Interviewer: The starting design is a 70-residue minibinder against bacterial 3-deoxy-manno-octulosonate cytidylyltransferase.

The target sequence is MKIIGLIPVRLSSKRLKHKALLKIKNLPMIVHTYRRAKMSRLLDDVIVCIESKKIEKELKKFNVKYIFTSKKHINGTERIAEAAKKIKADIFIDIQGDEPLIDPKNIDSLIKFHKKK

The binder starts as MRLRNRLSNGEDVDFEISDVPAEDSPDPDAGFVAVEATFPSGQRIAIMNPLTERAEVIAFYERQARKANQ

In silico complex, binder last:
Amino acid sequence: MKIIGLIPVRLSSKRLKHKALLKIKNLPMIVHTYRRAKMSRLLDDVIVCIESKKIEKELKKFNVKYIFTSKKHINGTERIAEAAKKIKADIFIDIQGDEPLIDPKNIDSLIKFHKKK
Amino acid sequence: MRLRNRLSNGEDVDFEISDVPAEDSPDPDAGFVAVEATFPSGQRIAIMNPLTERAEVIAFYERQARKANQ
């Protein structure tokens, strides 16, 4: 069973999209979120879903894995569904890009809850 | 709670909304709300939502399911 964390750059508002590039302690917020998600013991990998080359430039600088997804998606679920077609995995975990303090233990709890079904 | 929505591409997706407790906290409010989508391919997507947004999350997905079934 392969379990991938996906971190979409949110498009629910243009201001929130740019929020993911705001810096906290000299690192973009999305990089903090990515690195905390990578601390999960149960995820096999973490990949950021992006729609612009401006974001790509920052992610390359910090060695963050990413894929491009369409700008046309209305919500994060459709963006994650698109990414799931490009990545071979059994379970995808949607991780908010503006949660730099996300607790990797909650990610693991969700995975355990999901597996018992 | 289980719901079914039809996406714009015609796929029927099953959604399940569940409360997930925090493992390491005695605080009953330390958990989160999971929205779990199952696609016809068998792929599954789980979304974490704050427990404080539970009512809004449920209302959103119920509204989408009613529109898809009209």
């Amino acid at each position: 069973m392969k379990i991938i964390g996906l971190i979409p750059v949110r498009l629910s508002s243009k201001r929130l999209k740019h929020k993911a590039l705001l810096k906290i302690k000299n690192l973009p917020m999305i990089v903090h979120t990515y690195r905390r998600a990578k601390m999960s013991r149960l995820l096999d990998d973490v990949i950021v879903c992006i729609e612009s080359k401006k974001i790509e430039k920052e992610l390359k600088k910090f060695n963050v894995k990413y894929i491009f997804t369409s700008k046309k998606h209305i919500n994060g679920t459709e963006r994650i569904a698109e990414a799931a077609k490009k990545i071979k995995a059994d379970i995808f975990i949607d991780i908010q890009g503006d949660e730099p303090l996300i607790d990797p233990k909650n990610i693991d709890s969700l995975i355990k809850f999901h597996k018992k079904k | 709670m289980r719901l079914r929505n039809r996406l714009s591409n015609g796929e029927d997706v099953d959604f399940e909304i569940s409360d997930v407790p925090a493992e390491d906290s005695p605080d009953p409010d330390a958990g989160f709300v999971a929205v779990e989508a199952t696609f016809p391919s068998g792929q599954r997507i789980a979304i974490m939502n704050p427990l404080t947004e539970r009512a809004e999350v449920i209302a959103f997905y119920e509204r989408q399911a009613r529109k898809a079934n009209q």

How does it sit?

Designer: Its fourth strand pairs with the target strand around Phe92, and its sheet rests against the target helix carrying Leu110, Phe113 and His114. Nothing here is measured in a lab: the structures are predicted, and each effect is judged by the model's interface score.

Interviewer: The first candidate changes serine 41 to asparagine and isoleucine 47 to methionine.

Designer: It ties by the score, so the starting design stays. Loop position 41 makes no steady contact either way, and both fourth-strand side chains lie against target Asp94.

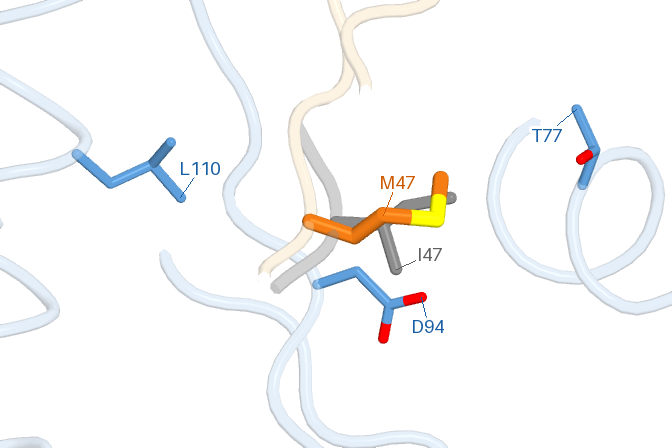
Isoleucine 47 to methionine near target Thr77, Asp94 and Leu110, with the old side chain gray, the new orange and target residues blue. The close-ups each come from a single predicted structure, whose polar contacts are dashed; a bond that most other predictions lack is treated as absent in the text.

Interviewer: What about aspartate 24 to serine with phenylalanine 32 to alanine?

Designer: That is inferior by the score, with no reliable placement. It removes a loop salt bridge to target Lys105 and a third-strand ring covering target Leu110. Either loss could matter.

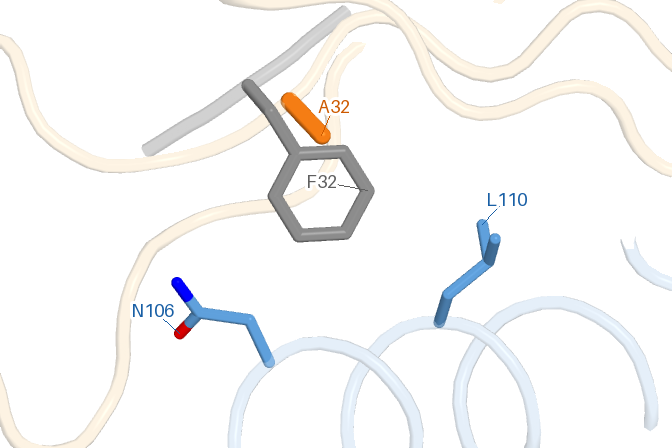
Phenylalanine 32 to alanine, with target Asn106 and Leu110.

Interviewer: Phenylalanine 15 to leucine and glutamate 36 to glutamine?

Designer: The score is about level. Second-strand position 15 loses only a glancing contact with target Thr77. On the third strand, glutamine gives up the salt bridge to target Lys117 but still hydrogen-bonds to His114, so the charge seems dispensable here.

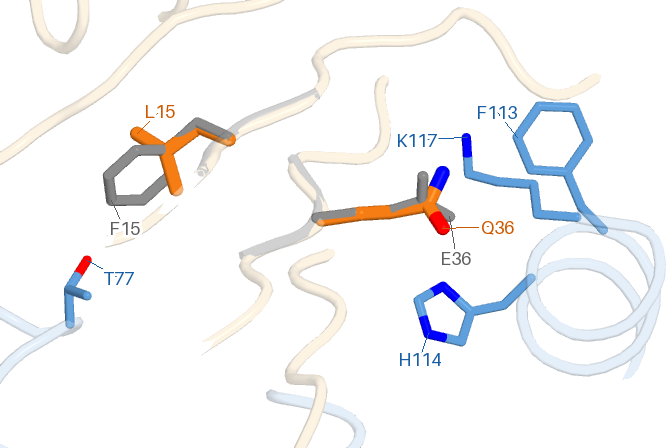
Glutamate 36 to glutamine and phenylalanine 15 to leucine, with target Thr77, His114 and Lys117.

Interviewer: Serine 8 to aspartate and glutamate 23 to alanine, both in loops?

Designer: Another draw. Asp8 gains a backbone hydrogen bond to target Glu78 but brings like charges together. Ala23 trades a salt bridge with target Lys112 for contacts with Lys105 and Asn106. Gains and losses may cancel.

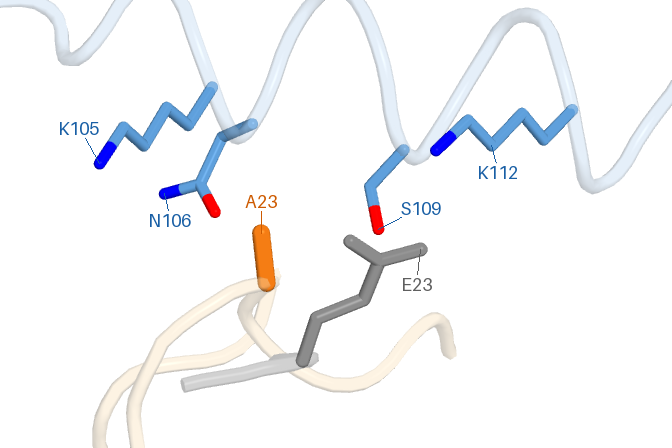
Glutamate 23 to alanine, with target Lys105, Asn106 and Lys112.

Interviewer: Alanine 46 to leucine?

Designer: It is superior by the score and becomes the best design so far. This fourth-strand residue keeps its backbone bonds to target Phe92 and Asp94, and now reaches Ile91 and Ile93 as well as Leu110 and His114. Leucine probably fills hydrophobic space that alanine leaves empty.

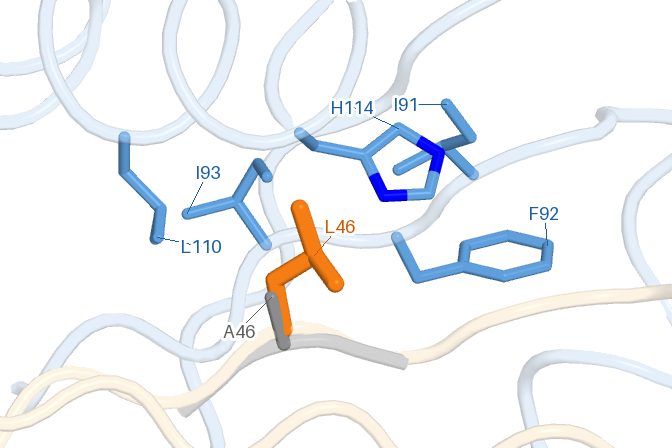
Alanine 46 to leucine, with target Ile91, Ile93, Leu110 and His114.

Interviewer: Arginine 44 to alanine with phenylalanine 60 to tyrosine?

Designer: Superior by the score, and both carry forward. Fourth-strand position 44 loses its contacts with target His114 but keeps backbone bonds to Asp90 and Phe92. Tyr60, in the binder's helix, just grazes target Asn75. These contacts don't explain the gain or say which substitution earns it.

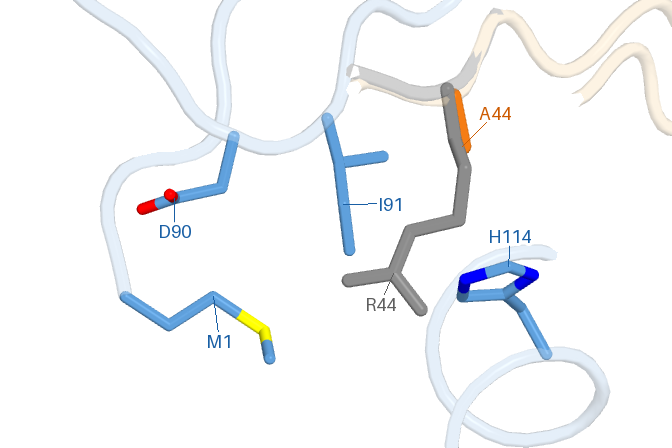
Arginine 44 to alanine, with target Asp90, Ile91 and His114.

Interviewer: Glutamate 36 to threonine?

Designer: The score hardly moves, so glutamate stays. Threonine only brushes target His114 and Lys117, suggesting that neither the hydrogen bond nor the salt bridge is essential.

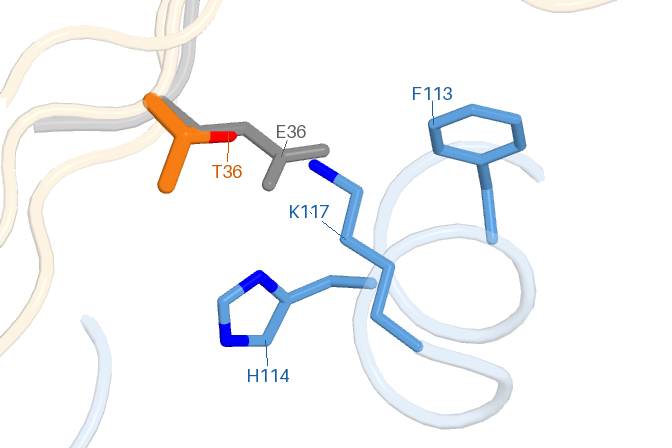
Glutamate 36 to threonine, with target Phe113, His114 and Lys117.

Interviewer: Aspartate 19 to tryptophan and glutamate 36 to aspartate?

Designer: The pair is far inferior by the score. Yet Asp36 keeps both polar links to target His114 and Lys117, losing only some packing, and second-strand position 19 skims target Phe113 as before. The contacts leave so large a drop unexplained.

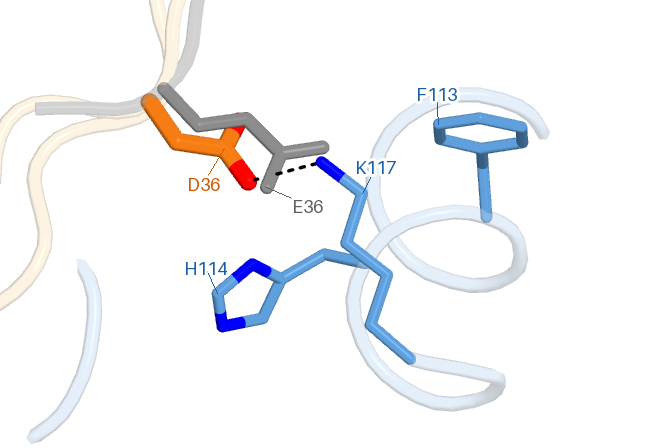
Glutamate 36 to aspartate, with target Phe113, His114 and Lys117.

Interviewer: Serine 18 to isoleucine, alanine 34 to methionine and isoleucine 47 to lysine?

Designer: Together they are superior by the score, and all are kept. Second-strand Ile18 trades a hydrogen bond to target Lys117 for packing against it, still touching Phe113. Third-strand Met34 covers target Leu110 and Phe113, where alanine scarcely reached Leu110. Lys47 stays against target Asp94, and binder Asp24 now bridges to target Lys116. Fuller hydrophobic cover of the helix may help, though no substitution is isolated.

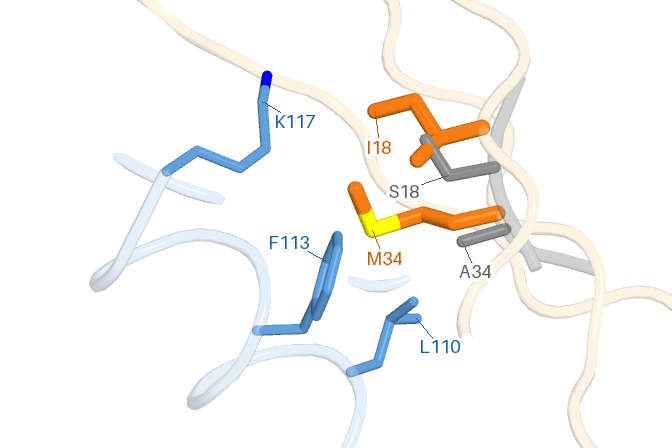
Serine 18 to isoleucine and alanine 34 to methionine, with target Leu110, Phe113 and Lys117.

Interviewer: Glutamate 16 to tyrosine and proline 26 to tyrosine?

Designer: By the score, they are inferior to the best design so far. Second-strand position 16 loses its salt bridge to target Lys117. Loop residue Tyr26 still touches target Lys105, Asn106 and Ser109, but lacks proline's rigidity. Lost charge or a looser loop could be responsible.

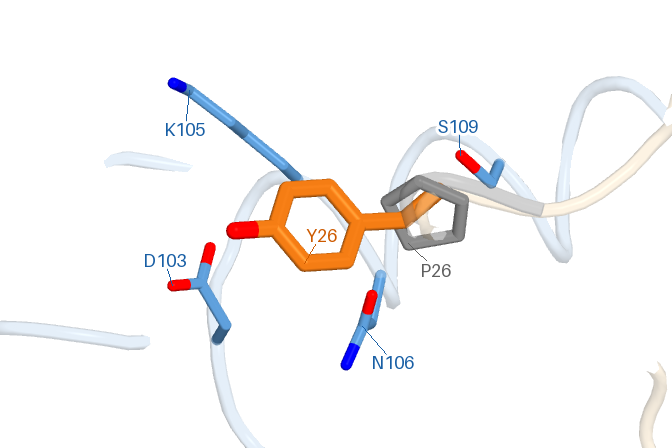
Proline 26 to tyrosine, with target Lys105, Asn106 and Ser109.

Interviewer: Leucine 46 to valine?

Designer: Valine is inferior by the score. It preserves the strand pairing and contacts with target Leu110 and His114, but like alanine it misses Ile91 and Ile93. That supports the idea that reach matters here.

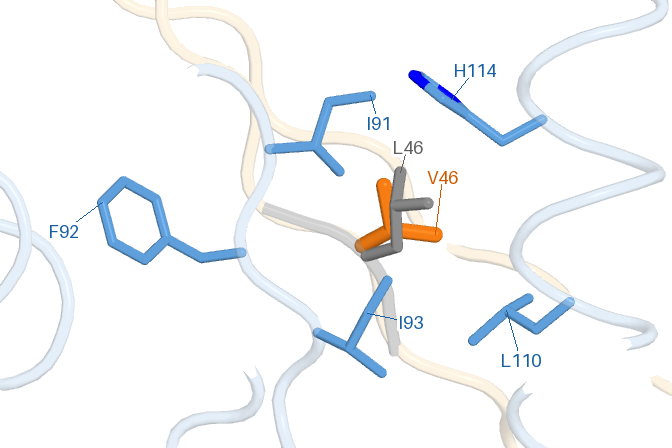
Leucine 46 to valine, with target Ile91, Ile93, Leu110 and His114.

Interviewer: Glutamate 36 to proline?

Designer: Far inferior by the score, and the model cannot place the binder with confidence. Threonine tolerates losing the bonds to target His114 and Lys117, so the likelier cause is proline disrupting the binder's strand, since it has no backbone amide hydrogen.

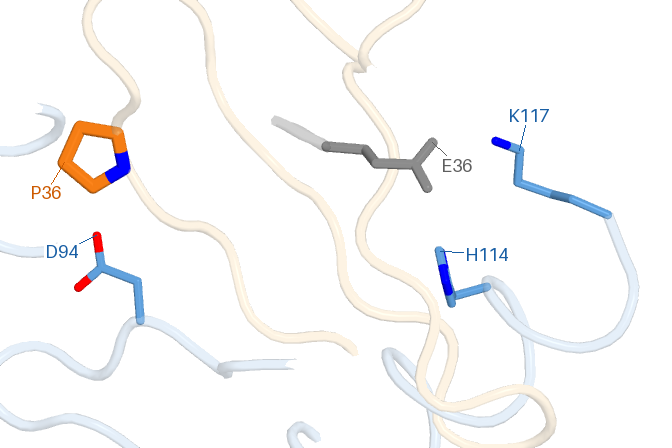
Glutamate 36 to proline, laid onto the earlier pose, with target His114 and Lys117.

Interviewer: Glutamate 11 to leucine, isoleucine 45 to methionine and leucine 46 to phenylalanine?

Designer: This candidate is far inferior by the score, and it sits differently. Met45 leaves target Ile80 and Phe92 for the pocket Leu46 occupied, while Phe46 turns toward target Thr77 and Ile80. Second-strand position 11 also loses a salt bridge to target Lys85. The ring may be too bulky for the pocket, but the substitutions can't be separated.

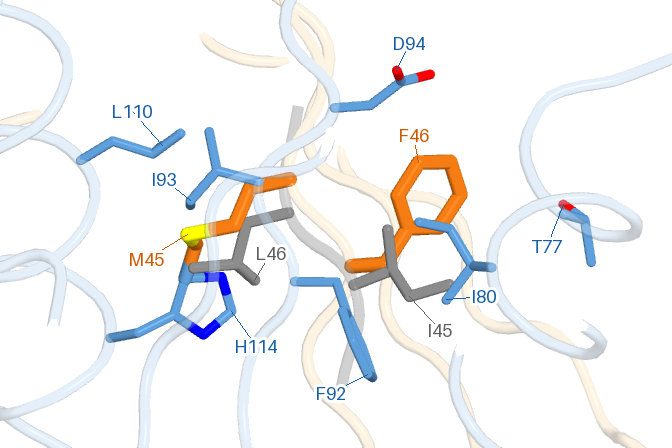
Leucine 46 to phenylalanine and isoleucine 45 to methionine, with target Thr77, Ile80, Ile93 and Leu110.

Interviewer: Glutamate 16 to tryptophan and aspartate 24 to tyrosine?

Designer: The result is far inferior by the score. Salt bridges to target Lys117 and Lys116 both vanish. Trp16 only grazes target Thr77, and Tyr24 finds no steady partner. These lysines seem better served by acids than by rings.

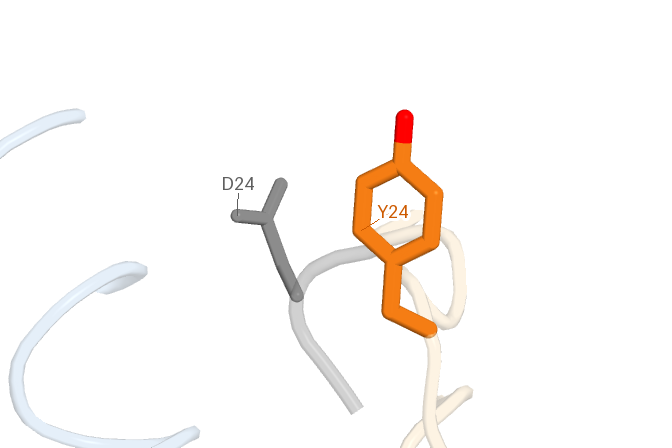
Aspartate 24 to tyrosine, with the old binder laid onto the new pose and no target residue close enough to draw.

Interviewer: Methionine 48 to tryptophan?

Designer: Tryptophan is superior by the score and joins the best design so far. Both fourth-strand side chains rest on target Asn106 and Leu110, and binder Phe32 gains contact with target Ser109. The broad ring may cover the patch better, though its unchanged partners can't confirm that.

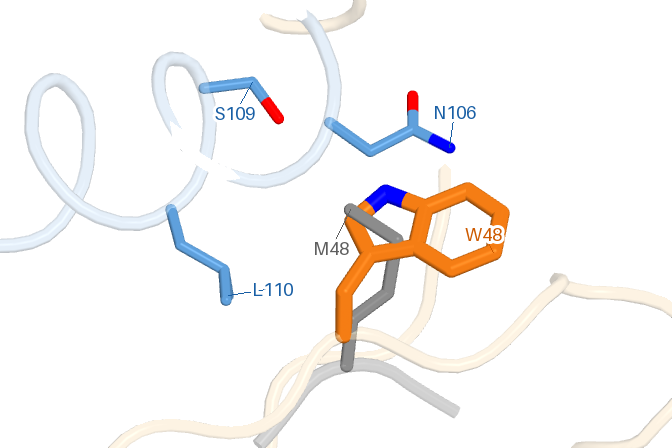
Methionine 48 to tryptophan, with target Asn106, Ser109 and Leu110.

Interviewer: Aspartate 12 to proline, proline 26 to alanine and arginine 63 to glutamate?

Designer: They are far inferior by the score, leaving no dependable pose. Of the original residues, only Pro26 steadily touches the target, at Lys105, Asn106 and Ser109. But proline in the second strand or a charge reversal in the helix could also unsettle the binder's fold.

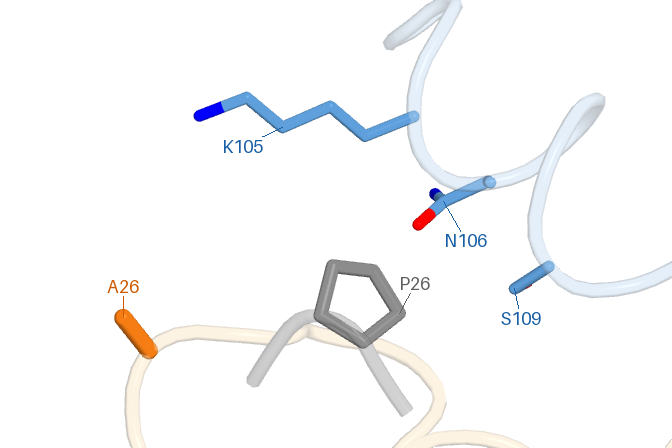
Proline 26 to alanine, laid onto the earlier pose, with target Lys105, Asn106 and Ser109.

Interviewer: Glutamate 36 to isoleucine?

Designer: Isoleucine is far inferior by the score. It lies against target His114 and Lys117 without polar bonds, and binder Gln43 loses its hydrogen bond to target Ala84. Since threonine is tolerated in an earlier design, missing bonds alone hardly explain this. A larger nonpolar group may suit these polar neighbors poorly.

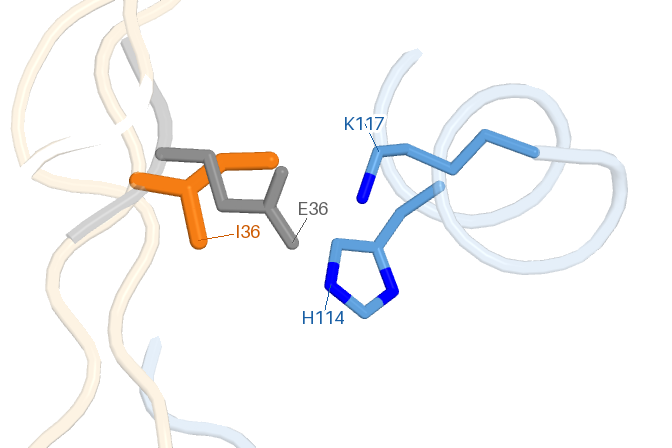
Glutamate 36 to isoleucine, with target His114 and Lys117.

Interviewer: Which design is best overall?

Designer: The one carrying Ile18, Met34, Ala44, Leu46, Lys47, Trp48 and Tyr60. It is far superior to the start by the score, with a confidently predicted interface.

Its sequence is MRLRNRLSNGEDVDFEIIDVPAEDSPDPDAGFVMVEATFPSGQAILKWNPLTERAEVIAYYERQARKANQ

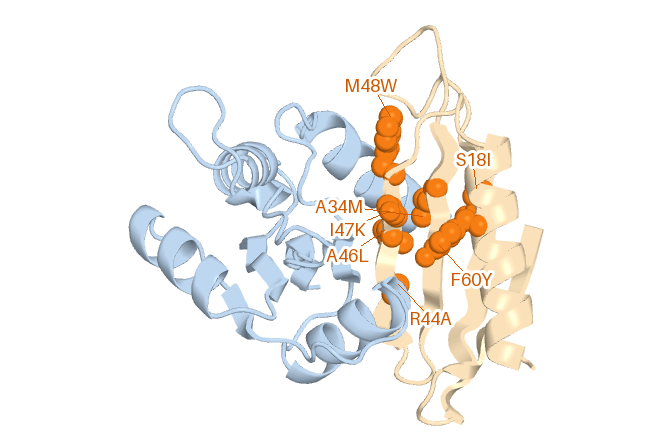
The final complex, target pale blue and binder pale orange, with side chains that differ from the start as orange spheres.

Interviewer: What does this target want from a binder?

Designer: The predictions favor a strand whose positions 44 and 46 pair through the backbone with target Asp90, Phe92 and Asp94. Leucine at binder position 46 reaches the hydrophobic pocket, and tryptophan at 48 covers target Asn106 and Leu110. With less certainty, they favor hydrophobic residues at 18 and 34 over target Phe113, proline at 26, and acids at 16 and 24 facing target lysines. Position 36 accepts glutamate, glutamine or threonine in the designs where each appears. The predictions argue against proline or isoleucine there, against shortening Leu46, and against replacing the acids at the interface edge with aromatic rings.